A binder for this tetratricopeptide repeat protein from Streptomyces had to recognise a largely helical surface rich in asparagine and histidine, with charged and nonpolar side chains scattered among them. Polar groups like these already form good hydrogen bonds with water, so a partner that covers them must replace what it displaces. All structures described here were computed, and every change in binding reflects a prediction about the variant's interface rather than a measurement.

The target sequence was: MGPDHPDTLTSRNNLANALHDLGELRQSAEFHQQNLTDRERVLGPDHPHTLNSRNNLAATLSELGEYQQAADLHRQNLTGYERILGPDHPDTLSSRNNLANARARLAEVGRRRWGQLPRRR

The starting binder, a nanobody, was: QVQLVESGGGLVQAGGSLRLSCGASGTRSSPYEMGWYRQASGKQRELVASIYLGGGTEYADSVKGRFTISRDNAKNTVYLQMNSLKPEDTAVYYCKAGLSLKRLERDYWGQGTQVTVSS

Modelled complex:
């Protein structure tokens, strides 16, 4: 069974999700990244399975506090959904909400950093 | 627990028809994707057809025009109408469902149903 076979990609997705559920977030993100890379190559950037892998990676990175990376991935998904389904499709709207949420978390972290008193020494 | 239960397989002569059904239980959520894959003896599992919650479909080139996938969202059930069956359609047919659970897209498989097309 080759590394690009659908059974391999599905099994890796399920493994990555199980790792996420156990709190092994860094290893989960690694496997989701591998699936995203392979699906982008085999199926293209806009295939629904590719979009699913990008969502799973973005969700896992958000749990890790990597909000800039998560927002970038949600932006790529939104572009894909808009191209495939149009701007008003429910899946496109959901993707837009995911991006907005990631950007809100990124802005919240930025306010906390600027709102803290800097060390003068 | 999410379970997929397939039915409708069997033995049929070439040129005949079968309808496969697969119901998803153990979840309140509608699957974002339901589909059929098949594995012939000695071959890798391959996509046959998928249908998405919004109605979009995909078909393998080998079944276009002969097979039709449909779903009943109220029952979380997917159907595969297989017409003009050929001996090369002989395989174990597996149902696959994709669900969003805990903000992750997850995949589930049925145990498969045998379809045998005699010449």
């Amino acid at each position: 069974m080759g590394p690009d076979h659908p059974d391999t990609l599905t099994s890796r997705n399920n493994l990555a999700n199980a790792l996420h559920d156990l709190g092994e977030l860094r290893q989960s993100a690694e496997f989701h990244q591998q699936n995203l890379t392979d699906r982008e190559r085999v199926l293209g950037p806009d295939h629904p399975h590719t979009l699913n892998s990008r969502n799973n990676l973005a969700a896992t990175l958000s749990e890790l506090g990597e909000y800039q990376q998560a927002a970038d991935l949600h932006r790529q998904n939104l572009t894909g959904y808009e191209r495939i389904l149009g701007p008003d499709h429910p899946d496109t709207l959901s993707s837009r909400n995911n991006l907005a949420n990631a950007r809100a978390r990124l802005a919240e972290v930025g306010r906390r950093r600027w709102g803290q008193l800097p060390r003068r020494r | 627990q999410v379970q997929l239960v397939e039915s409708g397989g069997g033995l049929v002569q070439a040129g005949g028809s079968l309808r496969l059904s697969c119901g998803a239980s153990g979840t309140r959520s509608s699957p974002y994707e339901m589909g059929w894959y098949r594995q012939a003896s000695g071959k890798q599992r391959e996509l046959v057809a998928s249908i998405y919650l919004g109605g979009g479909t995909e078909y393998a080139d080998s079944v276009k025009g002969r097979f039709t996938i449909s779903r009943d969202n109220a029952k979380n059930t997917v159907y595969l109408q297989m017409n003009s069956l050929k001996p090369e359609d002989t395989a174990v047919y597996y149902c696959k469902a994709g669900l969003s659970l805990k903000r992750l897209e997850r995949d589930y498989w049925g145990q498969g149903t045998q379809v045998t097309v005699s010449s």

Residues are numbered sequentially along each chain, not by an antibody convention. In the starting model, the binder's CDR3 lay against the target's Thr10, Asn13, Asn17 and Asn56, while CDR1 and CDR2 met the stretch from His47 to Asn52. The nanobody framework also took part, with its Arg45 forming a salt bridge to the target's Asp7. Each step applied one or two edits to the best binder so far, called the template.

The first step combined Y52S in CDR2 with D107A in CDR3 and gave a large predicted loss. The binder's Tyr52 had rested on the target's Pro48, while Asp107 had touched the target's Thr10 and hydrogen-bonded to Asn13 and, through backbone, Asn14. With both side chains shortened, the nanobody could not be placed reliably. The loss could not be divided between the edits, and neither was kept.

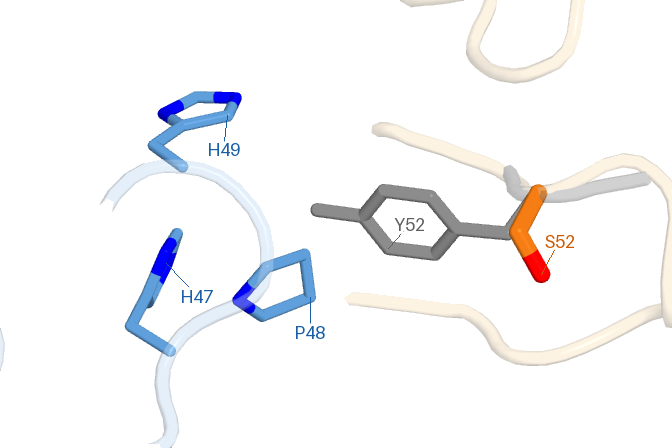
Y52S is shown with the variant laid onto the earlier pose, the old side chain in gray, the new one in orange, and the target's His47, Pro48 and His49 in blue. The close-ups each come from a single predicted structure, whose polar contacts are dashed; the text follows the consensus of the predictions, so the two can differ.

With E105I in CDR3, predicted affinity increased. Backbone hydrogen bonds from this position to the target's Asn13, Asn17 and Asn56 survived, while side-chain packing shifted from Asn52 and Asn56 to Asn52 and Asn55. The glutamate had formed no salt bridge, so isoleucine may have offered a suitable shape without the cost of stripping water from a charge. This variant became the template.

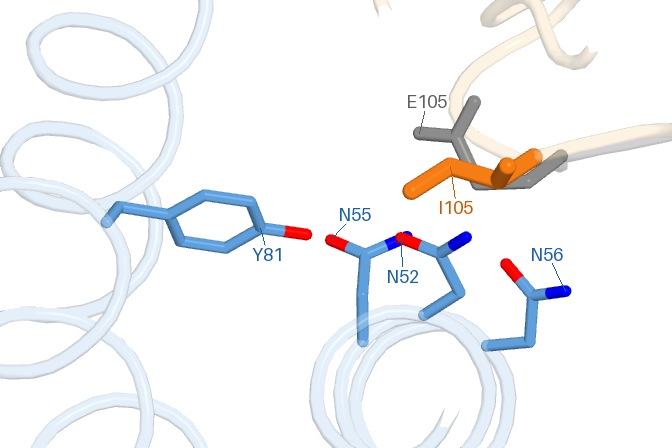
E105I is shown beside the target's Asn52, Asn55, Asn56 and Tyr81.

The CDR2 pair Y52K and G54E was predicted to be severely damaging. Lysine found no lasting partner where tyrosine had met the target's Pro48, and glutamate only grazed the target's His89, much as glycine had grazed Leu85. Other contacts went too, including the hydrogen bond from the binder's Glu58 to the target's His47. Two flexible, charged side chains probably suited this partly nonpolar patch poorly, and the template stayed as it was.

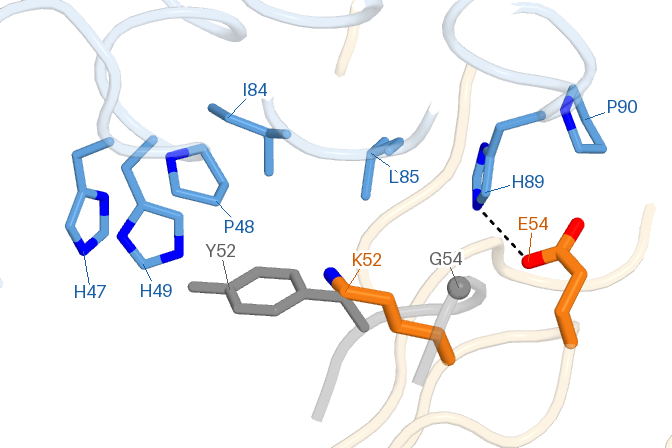
Y52K and G54E appear with target residues including Pro48, Ile84, Leu85 and His89.

Next came Y32L in CDR1 together with Y52W, which produced a predicted gain. Position 32 gave up its hydrogen bond and packing with the target's Asn52 and settled against Tyr81 and Leu85 instead. The broader tryptophan ring retained the target's Pro48 and also reached His47 and Ile84, while the binder's Lys96 gained packing against the target's Thr10. Greater burial of nonpolar surface was a plausible cause, although neither edit was tested alone. Both were carried forward.

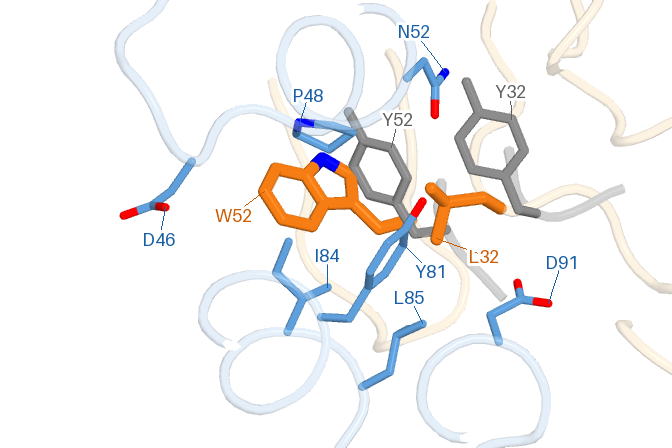
Y32L and Y52W are drawn with target residues including Pro48, Asn52, Tyr81, Ile84 and Leu85.

I105L sharply decreased predicted affinity. Leucine made the same backbone hydrogen bonds as isoleucine and lay against the same target residues, Asn52 and Asn55, so the local contacts did not explain the result. Farther away, the binder's Trp52 and Lys96 lost their packing with the target's His47 and Thr10, respectively. Moving the side-chain branch one carbon outward may have altered how the whole nanobody sat. Isoleucine was retained.

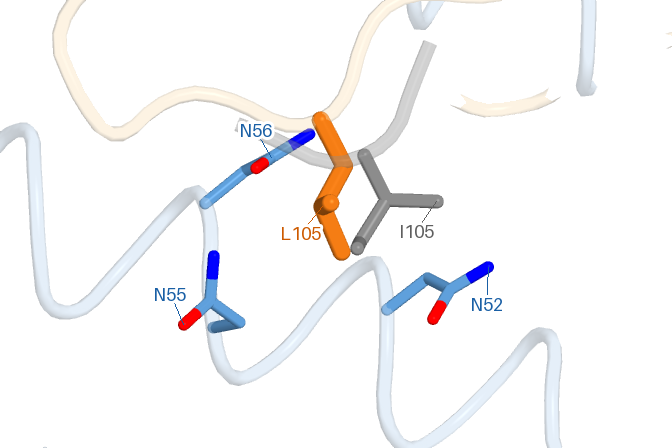
I105L is shown against the target's Asn52, Asn55 and Asn56.

A step pairing R103L with I105N brought a large predicted loss. In the template, Arg103 had made a backbone hydrogen bond to the target's Asn55, next to the network around the binder's Ile105. The variant had no dependable binding geometry. Backbone bonds can in principle survive a substitution, so the old side chains may have helped to hold the loop in position, but their separate roles were unresolved. The pair was discarded.

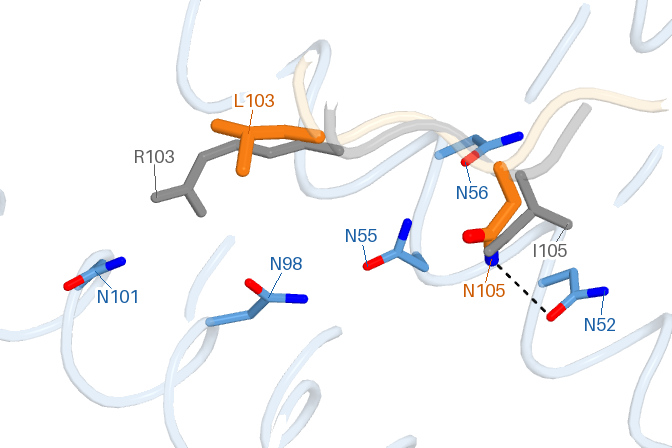
I105N and R103L appear with the target's Asn52, Asn55, Asn56, Asn98 and Asn101.

L32N was predicted to be tolerated, with essentially no change in affinity. Leucine's packing against the target's Tyr81 and Leu85 gave way to a marginal contact with Asn52. That packing therefore seemed dispensable in this template, which suggested that the earlier joint gain owed more to the binder's Trp52, or to removal of its Tyr32, than to leucine itself. With no advantage to the change, the template kept Leu32.

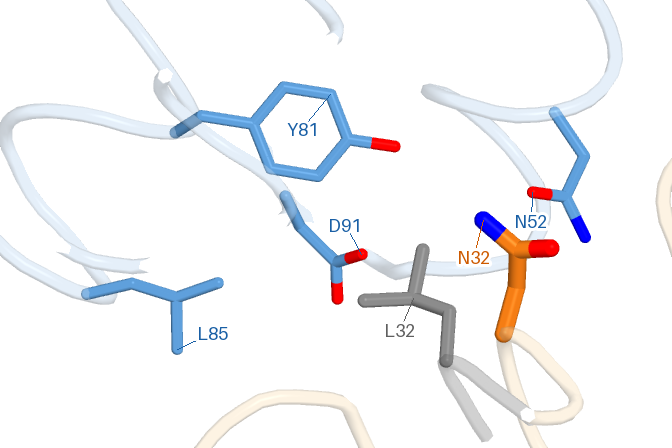
L32N is shown near the target's Asn52, Tyr81, Leu85 and Asp91.

Predicted affinity decreased with I105F. Phenylalanine preserved the backbone hydrogen bonds and the contacts with the target's Asn52 and Asn55, yet the binder again lost the packing of its Trp52 on the target's His47 and of its Lys96 on Thr10. The penalty was smaller than for leucine, so bulk alone was a poor explanation. Both replacements lacked isoleucine's branch at the beta carbon, which may have helped shape the loop. The edit was dropped.

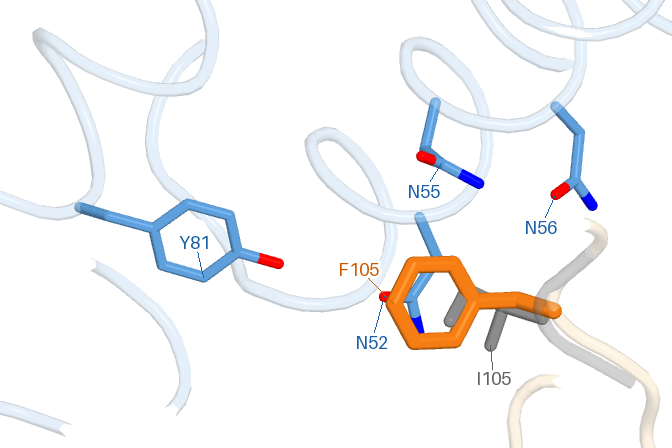
I105F is drawn with the target's Asn52, Asn55, Asn56 and Tyr81.

Together, L32I and R106K gave a predicted loss. Isoleucine at position 32 still met the target's Tyr81 but no longer Leu85. Lysine at 106 maintained arginine's salt bridge to the target's Asp21 and added packing against Asn17. Since position 32 had already shed its packing without penalty, these modest differences did not clearly account for the outcome. Neither edit entered the template.

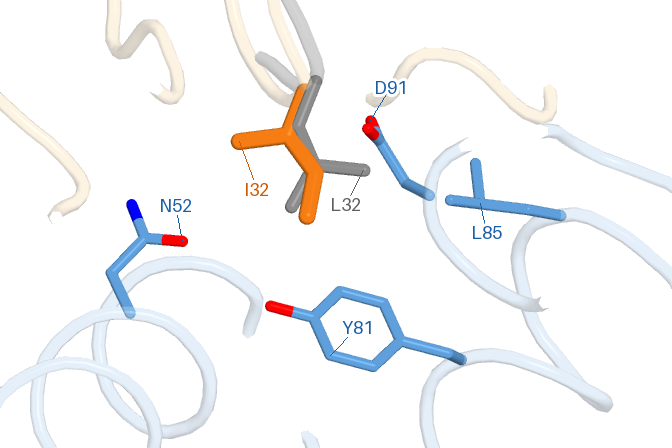
L32I appears beside the target's Asn52, Tyr81, Leu85 and Asp91.

The combination of E58Y and D107L was predicted to be highly damaging. It removed two carboxylates from hydrogen-bonding positions, as the binder's Glu58 had engaged the target's His47 and its Asp107 the target's Asn13. No trustworthy arrangement of the complex emerged, and the template was unchanged. As in the first step, a replacement of Asp107 accompanied the collapse, although a second edit again clouded the attribution.

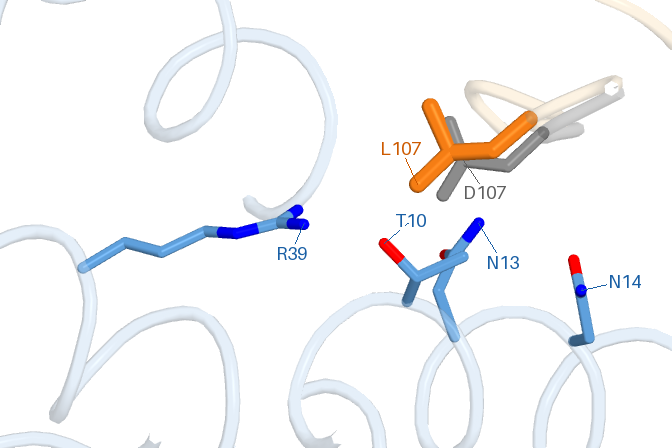
D107L is shown with the variant laid onto the earlier pose, near the target's Thr10, Asn13, Asn14 and Arg39.

K96A, made alone, caused a steep decrease in predicted affinity. The binder's Lys96 had lain close to the target's Arg39, a potentially repulsive pairing, but it had also hydrogen-bonded to Thr10 and pressed against it. With alanine, the position of the nanobody became uncertain. Whatever lysine supplied in contacts or in support for CDR3 apparently outweighed the nearby like charge, and it stayed.

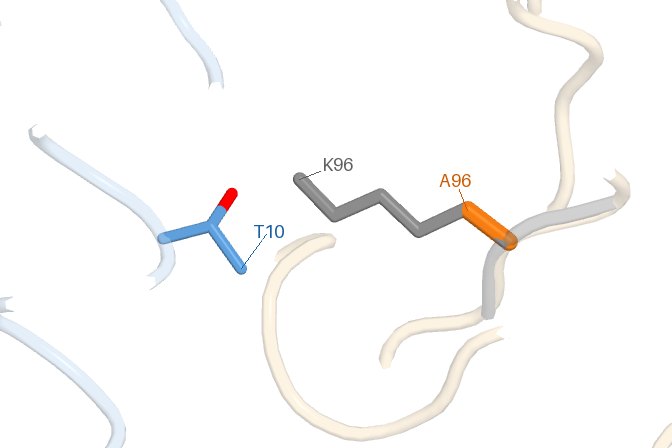
K96A is shown next to the target's Thr10.

The CDR2 edits G54S and G56A were predicted to be advantageous. Where Gly54 had only brushed the target's Ile84 and Leu85, serine sat against Ile84. Binder position 56 made no persistent target contact before or after. The closer fit may have helped, and replacing glycines may also have reduced the loop's freedom, lowering the cost of ordering it on binding. The edits were not separated, and both joined the template.

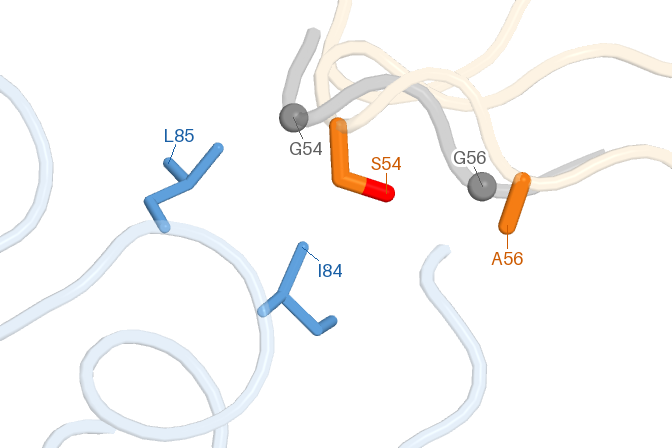
G54S and G56A are drawn with the target's Ile84 and Leu85.

A large predicted loss followed E33Y with L53I. The binder's Glu33 had lain against the target's Pro48 and His49 and hydrogen-bonded to the histidine, whereas tyrosine kept only the packing with His49. Position 53 exchanged its seat on the target's Leu85 for glancing contacts with His89 and Asp91. The binder's Leu32 also parted from the target's Pro48, Leu51 and Tyr81, suggesting a disturbance shared by CDR1 and CDR2. Both edits were set aside.

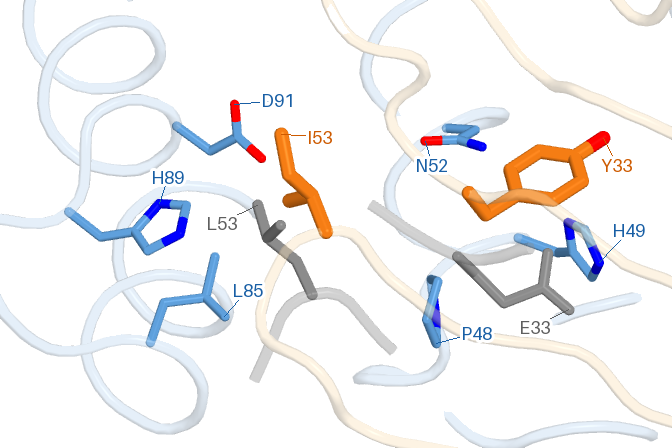
E33Y and L53I appear with target residues including Pro48, His49, Leu85, His89 and Asp91.

R106S lowered predicted affinity. Serine formed a hydrogen bond to the target's Asn17, but the salt bridge to Asp21 was gone. A new salt bridge between the binder's Asp107 and the target's Arg39 did not make up the difference. A long, positively charged side chain seemed better matched to the acidic partner available here, and the template retained Arg106.

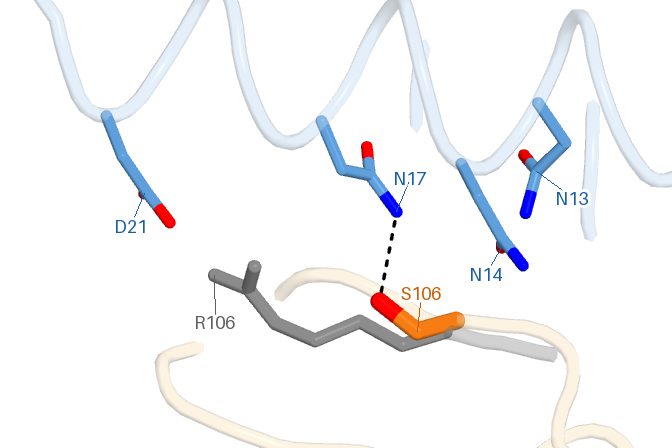
R106S is shown with the target's Asn13, Asn14, Asn17 and Asp21.

For L53N, the result was a predicted loss. Asparagine hydrogen-bonded to the target's Asp91 in place of leucine's nonpolar contact with Leu85. Although the binder's Trp52 picked up the target's His49, its Leu32 again lost the target's Pro48, Leu51 and Tyr81. Both variants that replaced Leu53 shared this last change, so that leucine may have helped seat CDR1, a service that a hydrogen bond competing with water did not repay. The edit was not adopted.

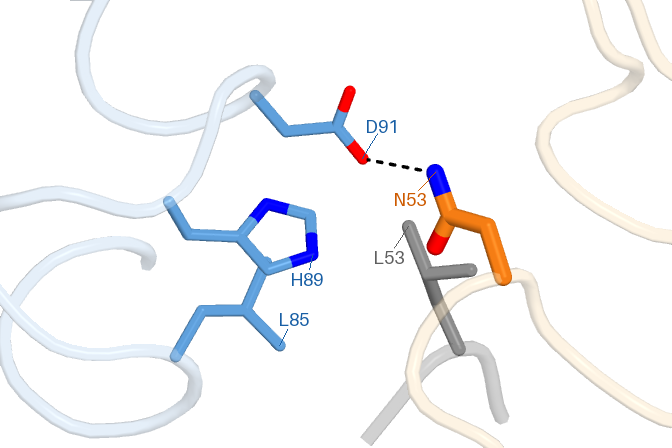
L53N is drawn near the target's Leu85, His89 and Asp91.

Predicted affinity decreased greatly with W52V. Valine still touched the target's Pro48 but did not reach His47 or Ile84, and the binder's Leu32 drew away from the target's Leu51 and Tyr81. This single edit indicated that nonpolar character was insufficient at position 52. The breadth of the indole ring, spanning separate parts of the target, probably mattered, and tryptophan remained.

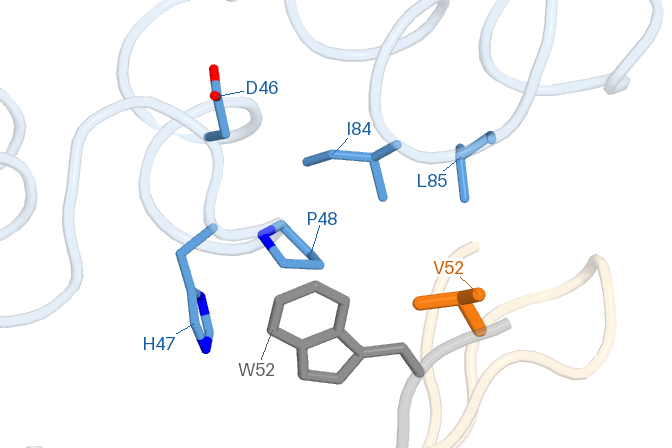
W52V appears with the target's Asp46, His47, Pro48, Ile84 and Leu85.

D107W was predicted to be strongly damaging. Tryptophan spread across the target's Thr10, Asn13, His49 and Asn52, but the hydrogen bond to Asn13 and the backbone bond to Asn14 disappeared. Packing by the binder's Leu32 and Gln44 suffered as well. Wider contact seemingly could not substitute for a small polar group in a suitable orientation, a reading consistent with the earlier variants carrying alanine or leucine here. The template kept Asp107.

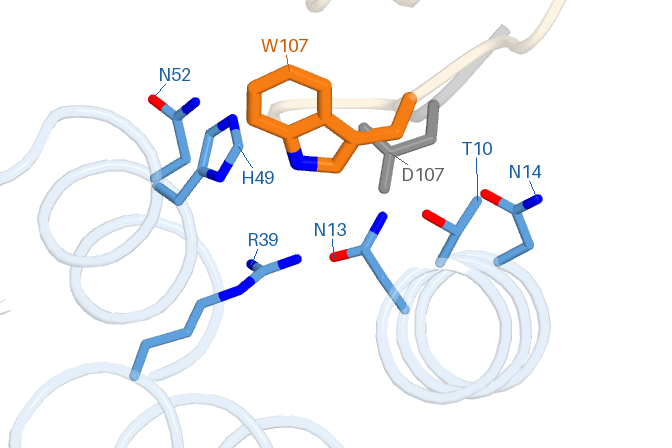
D107W is shown among the target's Thr10, Asn13, Asn14, Arg39, His49 and Asn52.

Combining W52L with K96Y led to a predicted loss. Of tryptophan's target partners, leucine held only Pro48, while tyrosine abandoned lysine's contacts with the target's Thr10 and merely skimmed His49. The binder's Ser54 gained the target's His89, but its Leu32 lost the target's Pro48, Leu51 and Tyr81. The penalty was milder than for either W52V or K96A, perhaps because larger replacements filled more of the vacated space. Neither edit was retained.

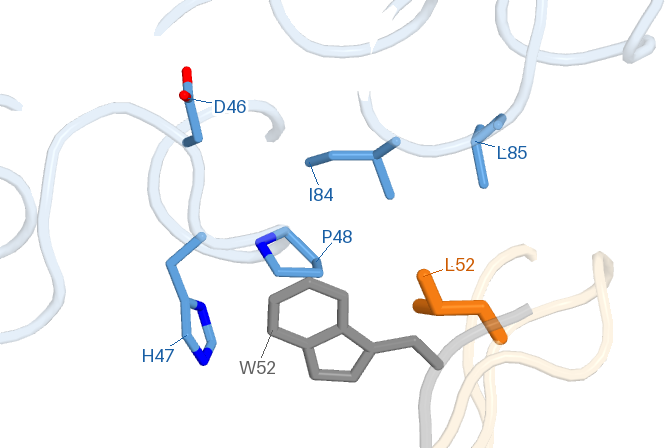
W52L is drawn beside the target's Asp46, His47, Pro48, Ile84 and Leu85.

The best design overall carried Y32L, Y52W, G54S, G56A and E105I. It showed a large predicted gain over the starting nanobody, and its interface was modelled with confidence.

Its sequence was: QVQLVESGGGLVQAGGSLRLSCGASGTRSSPLEMGWYRQASGKQRELVASIWLSGATEYADSVKGRFTISRDNAKNTVYLQMNSLKPEDTAVYYCKAGLSLKRLIRDYWGQGTQVTVSS

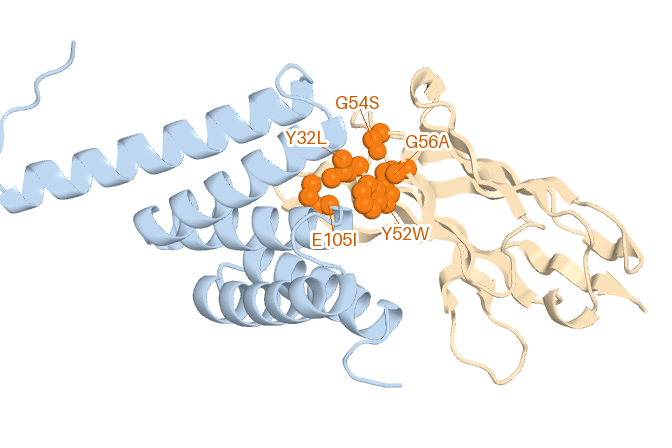
The whole final complex is shown with the target in pale blue, the binder in pale orange, and the side chains that differ from the start as orange spheres.

The predictions favored a binder that met the target's asparagine-rich helices with well-placed hydrogen bonds from CDR3. Isoleucine was the best residue tried at binder position 105, where backbone bonds engaged the target's Asn13, Asn17 and Asn56. Around it, the preferred residues were a compact, polar Asp107 facing the target's Asn13, Lys96 on the target's Thr10, and a positively charged Arg106 reaching the target's Asp21.

Over the target's Pro48, Ile84 and Leu85, the predictions favored close packing from CDR2, with a broad aromatic ring at 52, leucine at 53, and serine and alanine together at 54 and 56. The binder's Glu33 retained its hydrogen bond to the target's His49, though it was never tested alone, and position 32 accepted either leucine or asparagine when they were compared. The changes to avoid were shrinking the binder's Trp52, placing charges at 52 and 54 together, truncating Lys96 or Arg106, and trading Asp107 for a nonpolar residue. Even an exchange of isomers, isoleucine for leucine at 105, carried a large predicted cost.